# Notes on a Minibinder Against a STAS Domain Surface

## The surface to be covered

The surface covered by the binder was a greasy strip with charged edges. It belonged to a STAS domain-containing protein from Cystobacterineae, and it combined a β-strand, a neighboring helix and the loops beside them. The binder was a 63-residue helical minibinder. Every structure and every effect described here was computed with a structure prediction model, and nothing was measured.

Target sequence: MSHTPFAPLSISPERIGRIIDVLSLISVGEFSAERTTIDIREQDELAALEETLNIFVRELASTRREHEEALTRLAASHRELEEKLATIDRQRDAIRDLSTPIIELWDDILTLPIVGVVDTQRAMEMTERLLHRVVQGKARCVIIDLTGVEVVDTMTANHFIKMVGSARLLGAYCVVTGISPVIAQTLVQIGVDLREVKTLGSLKEGLRDCFLHLNGRGAGAHR

Starting binder sequence: RSRFERRLDEVLESLPGLSFEEKVDAIADFLEPMIEEILSKYGAREAEEMFGEAIRRMKEFLR

Predicted structure:
């Protein structure tokens, strides 16, 4: 007596066992074709289930492989990007630390516009460059513009005060401009005698004050 | 770069006829907004060259 497709079935326990084994392997992440492919040897109703399972397992294996490869590529790309960002940051810091401009007006006035983060090392290098230019150019006025500086620590603030004092010892009239409220609080907290430091609100005020100090001589002397 | 040069040309055109104090104000008004902009785009050495050239041209109009 034969069974038609889809009639009540007599199913081998070994075929059901194999299906369960494949599902168990998939559930623990085993997708190798060698271990999860069902060899379909009979042409009965269960064969359709076996074929469908083989197809799904193959697609799951392919998708999982593609996902793992994409994650690996993404992780490698992310590490490379992080290394490049760190290198760029170091290069920017080095350039900024060495690259403070000194703008000379009328041969008599040096303007040092400080922008960005200032640490002790950068402050020392600025001081060396400024004092060299004061001596070399025989500058009579120095304007230190802090408009672009938002935060300084106590040690850096002390170096700015020493920079002013050093320029004055070389005979330059020295003015500090653009002090923010935060920087002003820092200067007061470290006990700076503000009577030793002339401060003005802006570069424009600083330039006017330097011209009054020179009694118009800087601009008049130039023609 | 082209904004810097346009602003410089405007200042240079305004300098003739100004009193000395007005010239100081005009130069300061040019410098203040340009300093941070130029330093954000260029290094300090290029900034010194740009401002040095600008000052040299302004001196010519002060004669």
């Amino acid at each position: 007596m034969s069974h038609t497709p889809f009639a009540p079935l007599s199913i081998s326990p070994e075929r059901i066992g194999r299906i369960i084994d494949v599902l168990s392997l998939i559930s623990v992440g085993e997708f190798s074709a060698e271990r999860t492919t069902i060899d379909i040897r009979e042409q009965d109703e269960l064969a359709a289930l076996e074929e469908t399972l083989n197809i799904f397992v193959r697609e799951l294996a392919s998708t999982r492989r593609e996902h793992e490869e994409a994650l690996t590529r993404l992780a490698a790309s992310h590490r490379e990007l992080e290394e490049k960002l760190a290198t760029i940051d170091r290069q920017r810091d080095a350039i900024r630390d060495l690259s403070t401009p000194i703008i000379e007006l009328w041969d008599d006035i040096l303007t040092l516009p400080i922008v960005g983060v200032v640490d002790t090392q950068r402050a020392m290098e600025m001081t060396e460059r400024l004092l060299h230019r004061v001596v070399q150019g025989k500058a009579r006025c120095v304007i230190i513009d802090l408009t672009g500086v938002e935060v300084v620590d106590t040690m850096t603030a002390n170096h700015f005060i020493k920079m002013v004092g050093s320029a004055r010892l070389l005979g330059a009239y020295c003015v500090v401009t653009g002090i923010s409220p935060v920087i002003a609080q820092t200067l007061v907290q470290i006990g700076v005698d503000l009577r030793e430091v002339k401060t003005l609100g802006s570069l424009k005020e600083g330039l006017r004050d330097c011209f009054l100090h020179l009694n118009g001589r800087g601009a008049g002397a130039h023609r | 770069r082209s904004r810097f040069e346009r602003r410089l040309d405007e200042v240079l055109e305004s300098l003739p006829g100004l009193s000395f104090e007005e010239k100081v104000d005009a130069i300061a008004d040019f410098l203040e907004p340009m300093i941070e902009e130029i330093l954000s785009k260029y290094g300090a050495r290029e900034a010194e060259e740009m401002f040095g050239e600008a000052i040299r041209r302004m001196k010519e109009f002060l004669r």

On the target, I103, L105 and W106 offered apolar surface along the strand, and L203, L207 and F211 did the same on the helix. Charge lay close by: K204 and R208 were positive, E104 and D107 negative. The binder's helix 2 ran over both elements, with I35 against I103 and P113 and L31 against L105. Helix 3 covered the strand from the other side, placing F51 on I103 and K59 beside D107.

## Helix 2 on the target helix, helix 3 at the strand's edge

The first mutant carried D25Q/A28L, both on helix 2, and was predicted to impair binding severely. In the template, D25 formed a salt bridge with the target's R208 and touched K204, which A28 also contacted. The mutant could not be placed with confidence, so its new contacts were unreadable. Losing the negative charge opposite R208 may have contributed, but the two mutations were not separated.

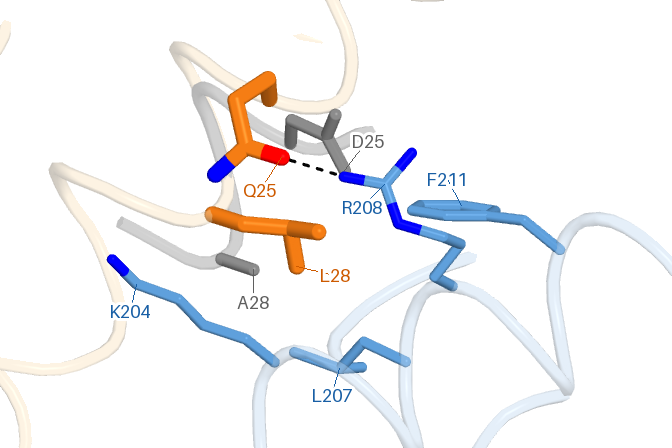
Close-up of D25Q and A28L near the target's K204, L207, R208 and F211, with old side chains in gray, new ones in orange and target residues in blue. Only one of the repeated predictions is pictured each time, with dashes for its possible hydrogen bonds; some don't hold up in repeat predictions, and the text doesn't count them.

Next came L31Y, alone, in the middle of helix 2. It was predicted to improve binding, and the mutant became the template. L31 had touched only L105 on the target; Y31 kept that contact and added T111 and L203. The larger aromatic side chain probably covered more of this mostly apolar patch.

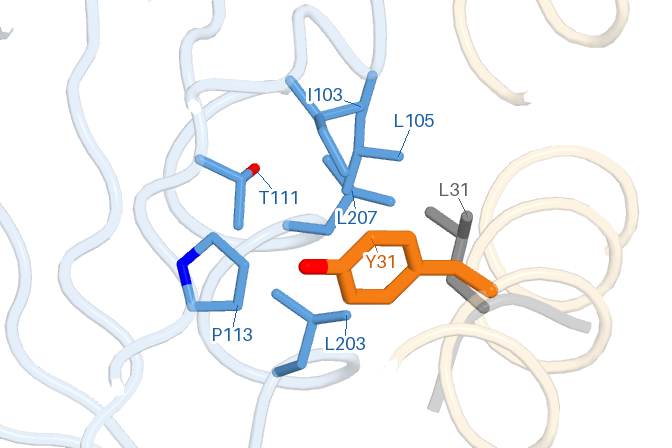
Close-up of L31Y with the target's I103, L105, T111, P113, L203 and L207.

On helix 3, E48Y was tested by itself and was expected to reduce affinity sharply. E48 had touched P101 and I102, formed an H-bond to the backbone of I102 and made a salt bridge with R129. With Y48 the model gave no reliable placement, so what replaced those contacts is unknown. A bulky aromatic side chain may simply have suited this polar spot poorly.

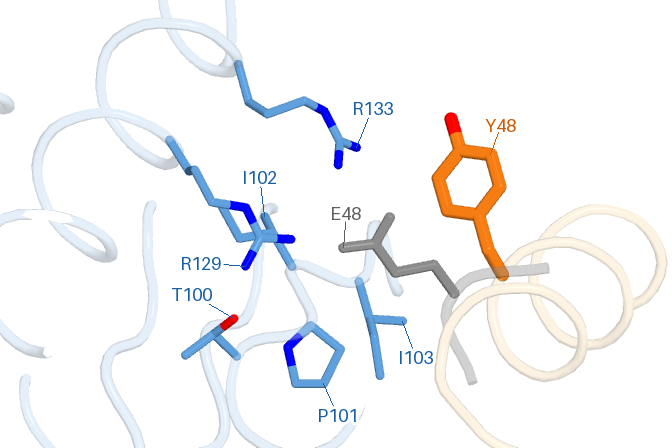
Close-up of E48Y with the target's T100, P101, I102, I103, R129 and R133.

## The charged end of helix 3 and position 31

R7D/I55K paired a helix 1 mutation with one on helix 3, and the mutant was predicted to improve binding. It was carried forward. Residue 7 had no steady target contact before or after. I55 had rested on L105; K55 kept that contact, reached W106 and formed salt bridges with E104 and D107. A positive charge between two acids is a plausible reason for the gain, though R7D was never tested apart from it.

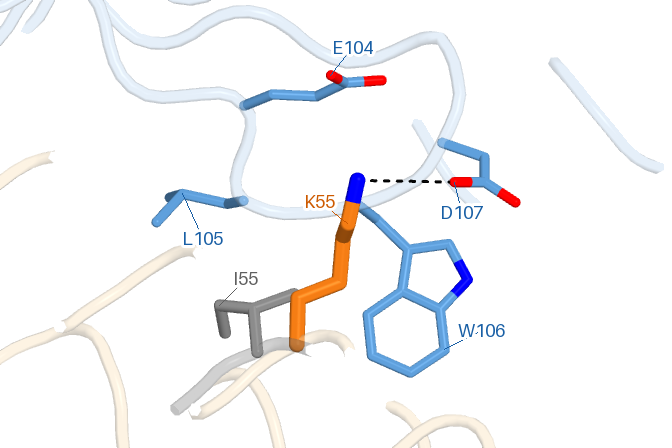
Close-up of I55K with the target's E104, L105, W106 and D107.

The D29Y/Y31F mutant, changed at two helix 2 positions, was predicted to impair binding, so the template stood. D29 had made a salt bridge with K204, whereas Y29 only grazed that lysine. Y31 had by now formed an H-bond to the backbone of L105. F31 kept the apolar contacts with L105 and L207 and added W106, but without a hydroxyl it could not keep the H-bond, which may account for part of the loss.

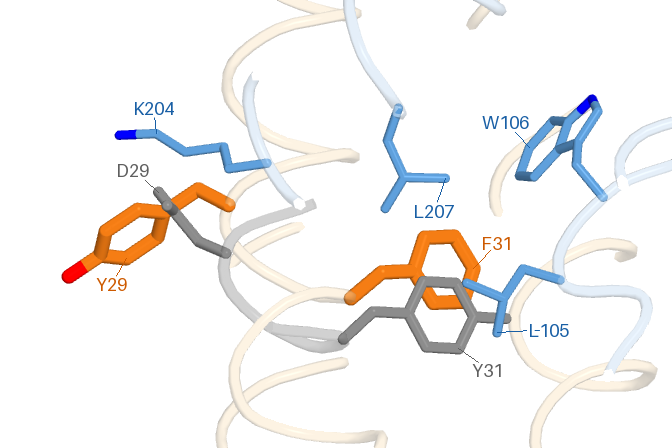
Close-up of D29Y and Y31F with the target's L105, W106, K204 and L207.

A44V/K59L changed both ends of helix 3 and was expected to reduce affinity greatly; the template was kept. A44 had made a backbone H-bond with D97 and touched P101. V44 lost the H-bond and touched L98 and P101 instead. K59 had contacted W106 and formed a salt bridge with D107, while L59 had only a slight contact with D107. An uncharged leucine could not pair with that acid, a likely part of the cost.

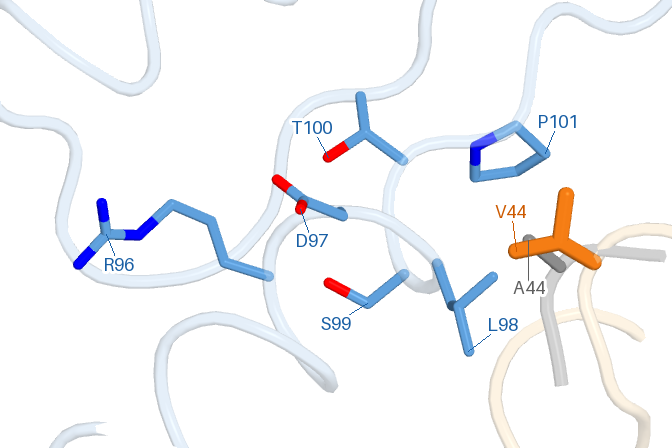
Close-up of A44V with the target's R96, D97, L98, S99, T100 and P101.

The mutations Y31L/E32Y fell side by side on helix 2, and together they were predicted to impair binding severely. The template did not change. Y31 had touched L105 and L207 and held its H-bond to the L105 backbone; L31 kept only a faint contact with L105. E32 had sat against K204, and Y32 moved to L203. Leucine has no polar group with which to replace the tyrosine's H-bond, so that loss probably mattered, but E32Y may have done harm too.

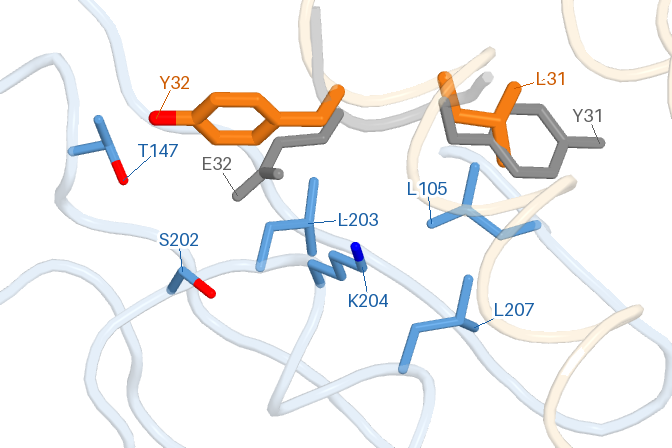
Close-up of Y31L and E32Y with the target's L105, T147, S202, L203, K204 and L207.

Helix 3 was changed again with K55R/M58H, a mutant predicted to impair binding and not carried forward. R55 kept both salt bridges, with E104 and D107, and H58 still lay on W106 as M58 had. Elsewhere, Y31 lost L207 and K59 lost W106. The direct contacts at the two mutated positions did not explain the result.

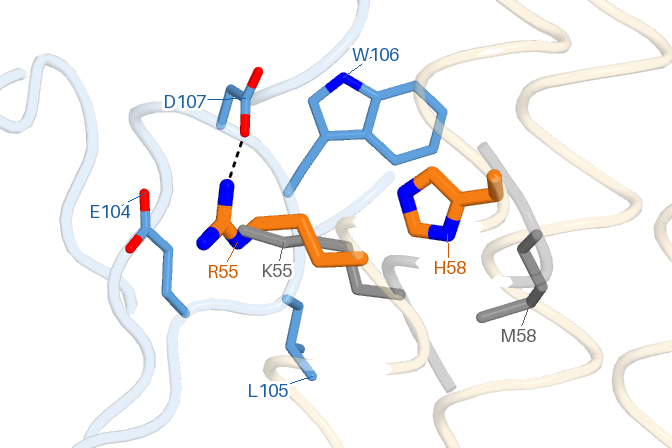
Close-up of K55R and M58H with the target's E104, L105, W106 and D107.

## Position 36 and the middle of the interface

E36Y/E48Q joined a helix 2 mutation to one on helix 3. The mutant was predicted to improve binding and became the template. E36 had no steady target contact, but Y36 reached P113 and V115 and formed an H-bond to D145. Tyrosine's mix of ring and hydroxyl suited that mixed site, a reasonable though unisolated explanation. At position 48, the H-bond moved from the backbone of I102 to that of E104. Q48 was as neutral as the earlier Y48, so loss of charge alone need not explain the failure of E48Y.

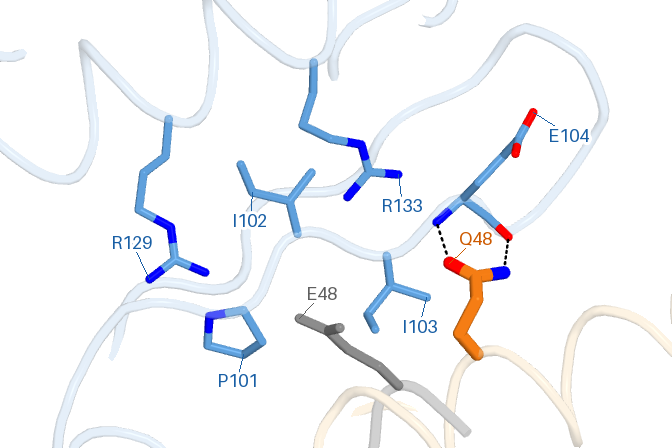
Close-up of E48Q with the target's P101, I102, I103, E104, R129 and R133.

A28F/E37R, both on helix 2, were expected to reduce affinity, and the template remained in place. A28 had touched K204 and L207. F28 spread over W106, L207, R208 and F211, yet V24 lost R208 and I27 lost F211. The large ring may have crowded its neighbors. Residue 37 had no steady target contact in either form.

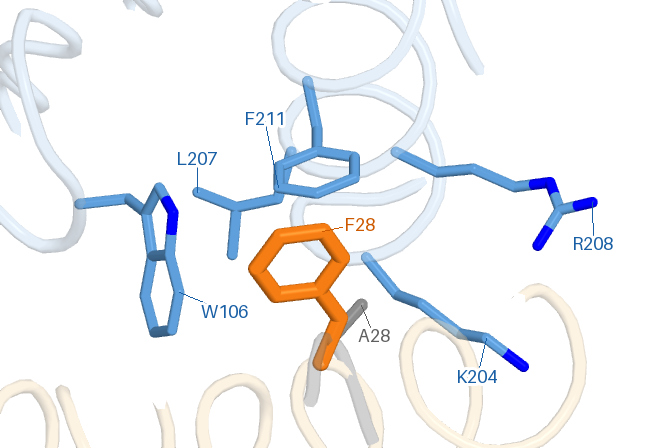
Close-up of A28F with the target's W106, K204, L207, R208 and F211.

The Y31F/I35V/M58W/L62A mutant spanned helix 2, helix 3 and the C-terminal loop, and was predicted to impair binding severely. It was set aside. F31 lost the H-bond to the L105 backbone and the contact with L207. V35 gave up T111 but gained L203, W58 stayed on W106, and A62 lost the W106 contact that L62 had made. Less apolar cover at position 62 and the missing hydroxyl at 31 may both have hurt; their shares cannot be divided.

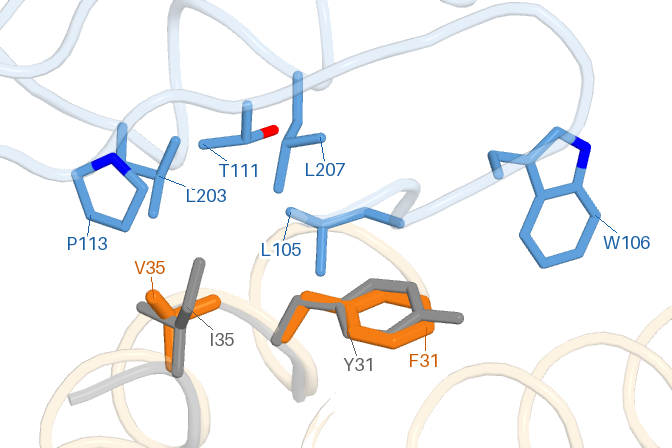
Close-up of Y31F and I35V with the target's L105, W106, T111, P113, L203 and L207.

## The helix 2 core and its partners on helix 3

V24M/D29F/I35L/S40A changed four helix 2 positions. The mutant was predicted to improve binding and became the template. M24 kept F211 but lost R208, which D25 now contacted. F29 still touched K204 without the salt bridge D29 had made, and A40 gave up S40's contact with I95. L35 exchanged L105 and T111 for I103 and L203 while holding P113, and E32 gained an H-bond to S202. More apolar surface on helix 2 may have helped, but no single mutation can be credited.

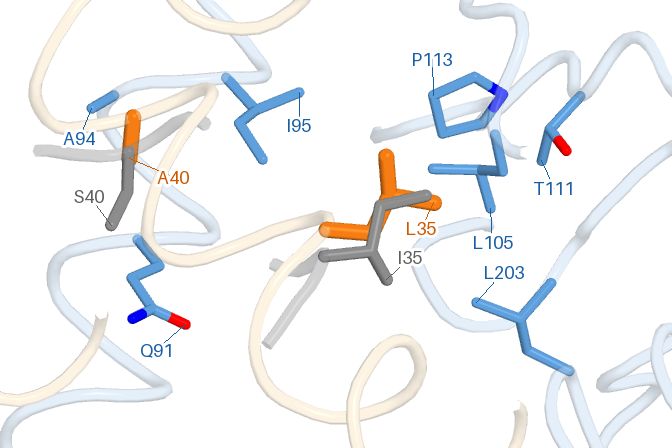
Close-up of I35L and S40A with the target's Q91, A94, I95, L105, T111, P113 and L203.

L35I/Y36I/A44V/F51L altered both helices and was expected to reduce affinity greatly, leaving the template as it was. I35 lost I103 and P113. I36 lost the H-bond to D145 along with P113 and V115, keeping only a faint touch on I95. V44 contacted P101, and L51 held I103 and L105 more weakly than F51 had. Isoleucine cannot form the side-chain H-bond that Y36 made, one probable reason among several.

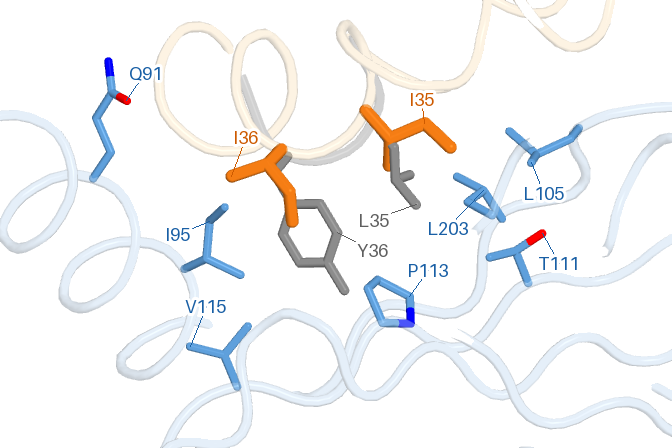
Close-up of L35I and Y36I with the target's Q91, I95, L105, T111, P113, V115 and L203.

A44L, tested alone on helix 3, was predicted to leave binding about unchanged, and the template was retained. A44 had only lightly touched P101 and I103. L44 sat more firmly on P101, but E32 lost its H-bond to S202, and L35 and L39 both lost I103. Added apolar contact at 44 may have been offset by those losses.

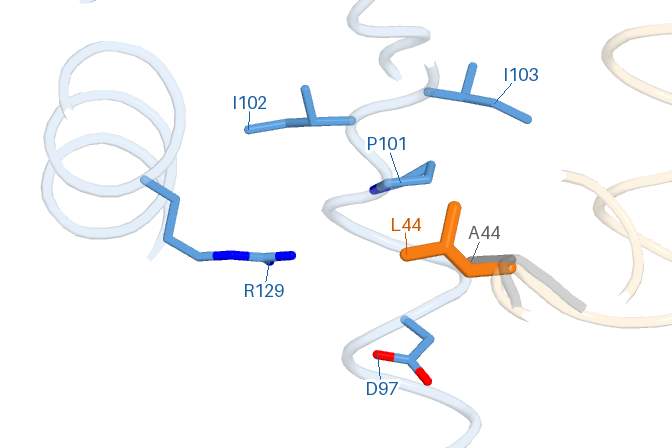
Close-up of A44L with the target's D97, P101, I102, I103 and R129.

E32K/F51W put one mutation on each main helix and was predicted to impair binding severely, so it was not adopted. E32 had touched K204 and formed an H-bond to S202; F51 had covered I103 and L105. The model could not place the mutant confidently, hiding any new contacts. K32 would have brought a second positive charge near K204, an unfavorable pairing, but the effect of F51W was not isolated.

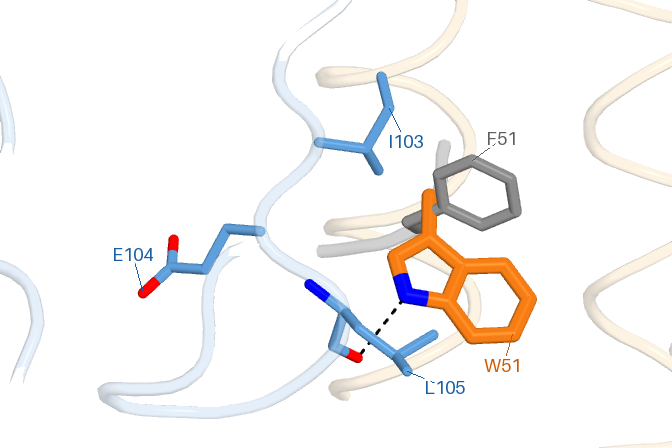
Close-up of F51W with the target's I103, E104 and L105.

## The final complex

The best design overall was therefore the V24M/D29F/I35L/S40A mutant, built on the earlier L31Y, R7D/I55K and E36Y/E48Q changes. It was predicted to bind much better than the starting design.

Final binder sequence: RSRFERDLDEVLESLPGLSFEEKMDAIAFFYEPMLYEILAKYGAREAQEMFGEAKRRMKEFLR

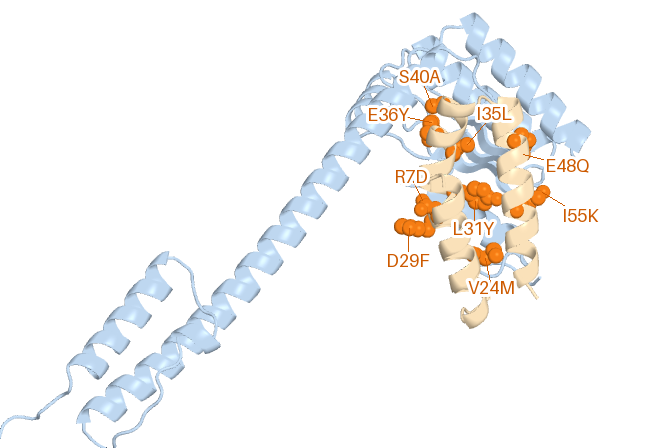
The whole final complex, with the target in pale blue, the binder in pale orange and the side chains that differ from the start as orange spheres.

## What this target wants from a binder

The predictions favored an apolar, partly aromatic helix 2 with well-placed polar groups. Position 31 had the clearest case: tyrosine improved on leucine by itself, and later mutants with phenylalanine or leucine there all fared worse, though always alongside other mutations. Tyrosine at 36 looked suitable for P113, V115 and D145, and leucine at 35 for I103, P113 and L203, but both arrived in company.

Charge was best matched to the target's edges. The predictions favored acids at 25 and 32, near R208 and K204, and lysines at 55 and 59, near D107. On helix 3, F51 and L62 supplied apolar cover for the strand and W106. These preferences too rest on combined mutations.

As for what to avoid, tyrosine at 48 was the one clear warning from a single mutation, while glutamine was accepted there beside Y36. Larger side chains at 28 appeared only in mutants that fared worse, so alanine was the safer choice. At 44, leucine alone brought no gain, and valine appeared only in poor combinations. More contact did not always mean stronger predicted binding: a new side chain had to leave its neighbors' contacts intact.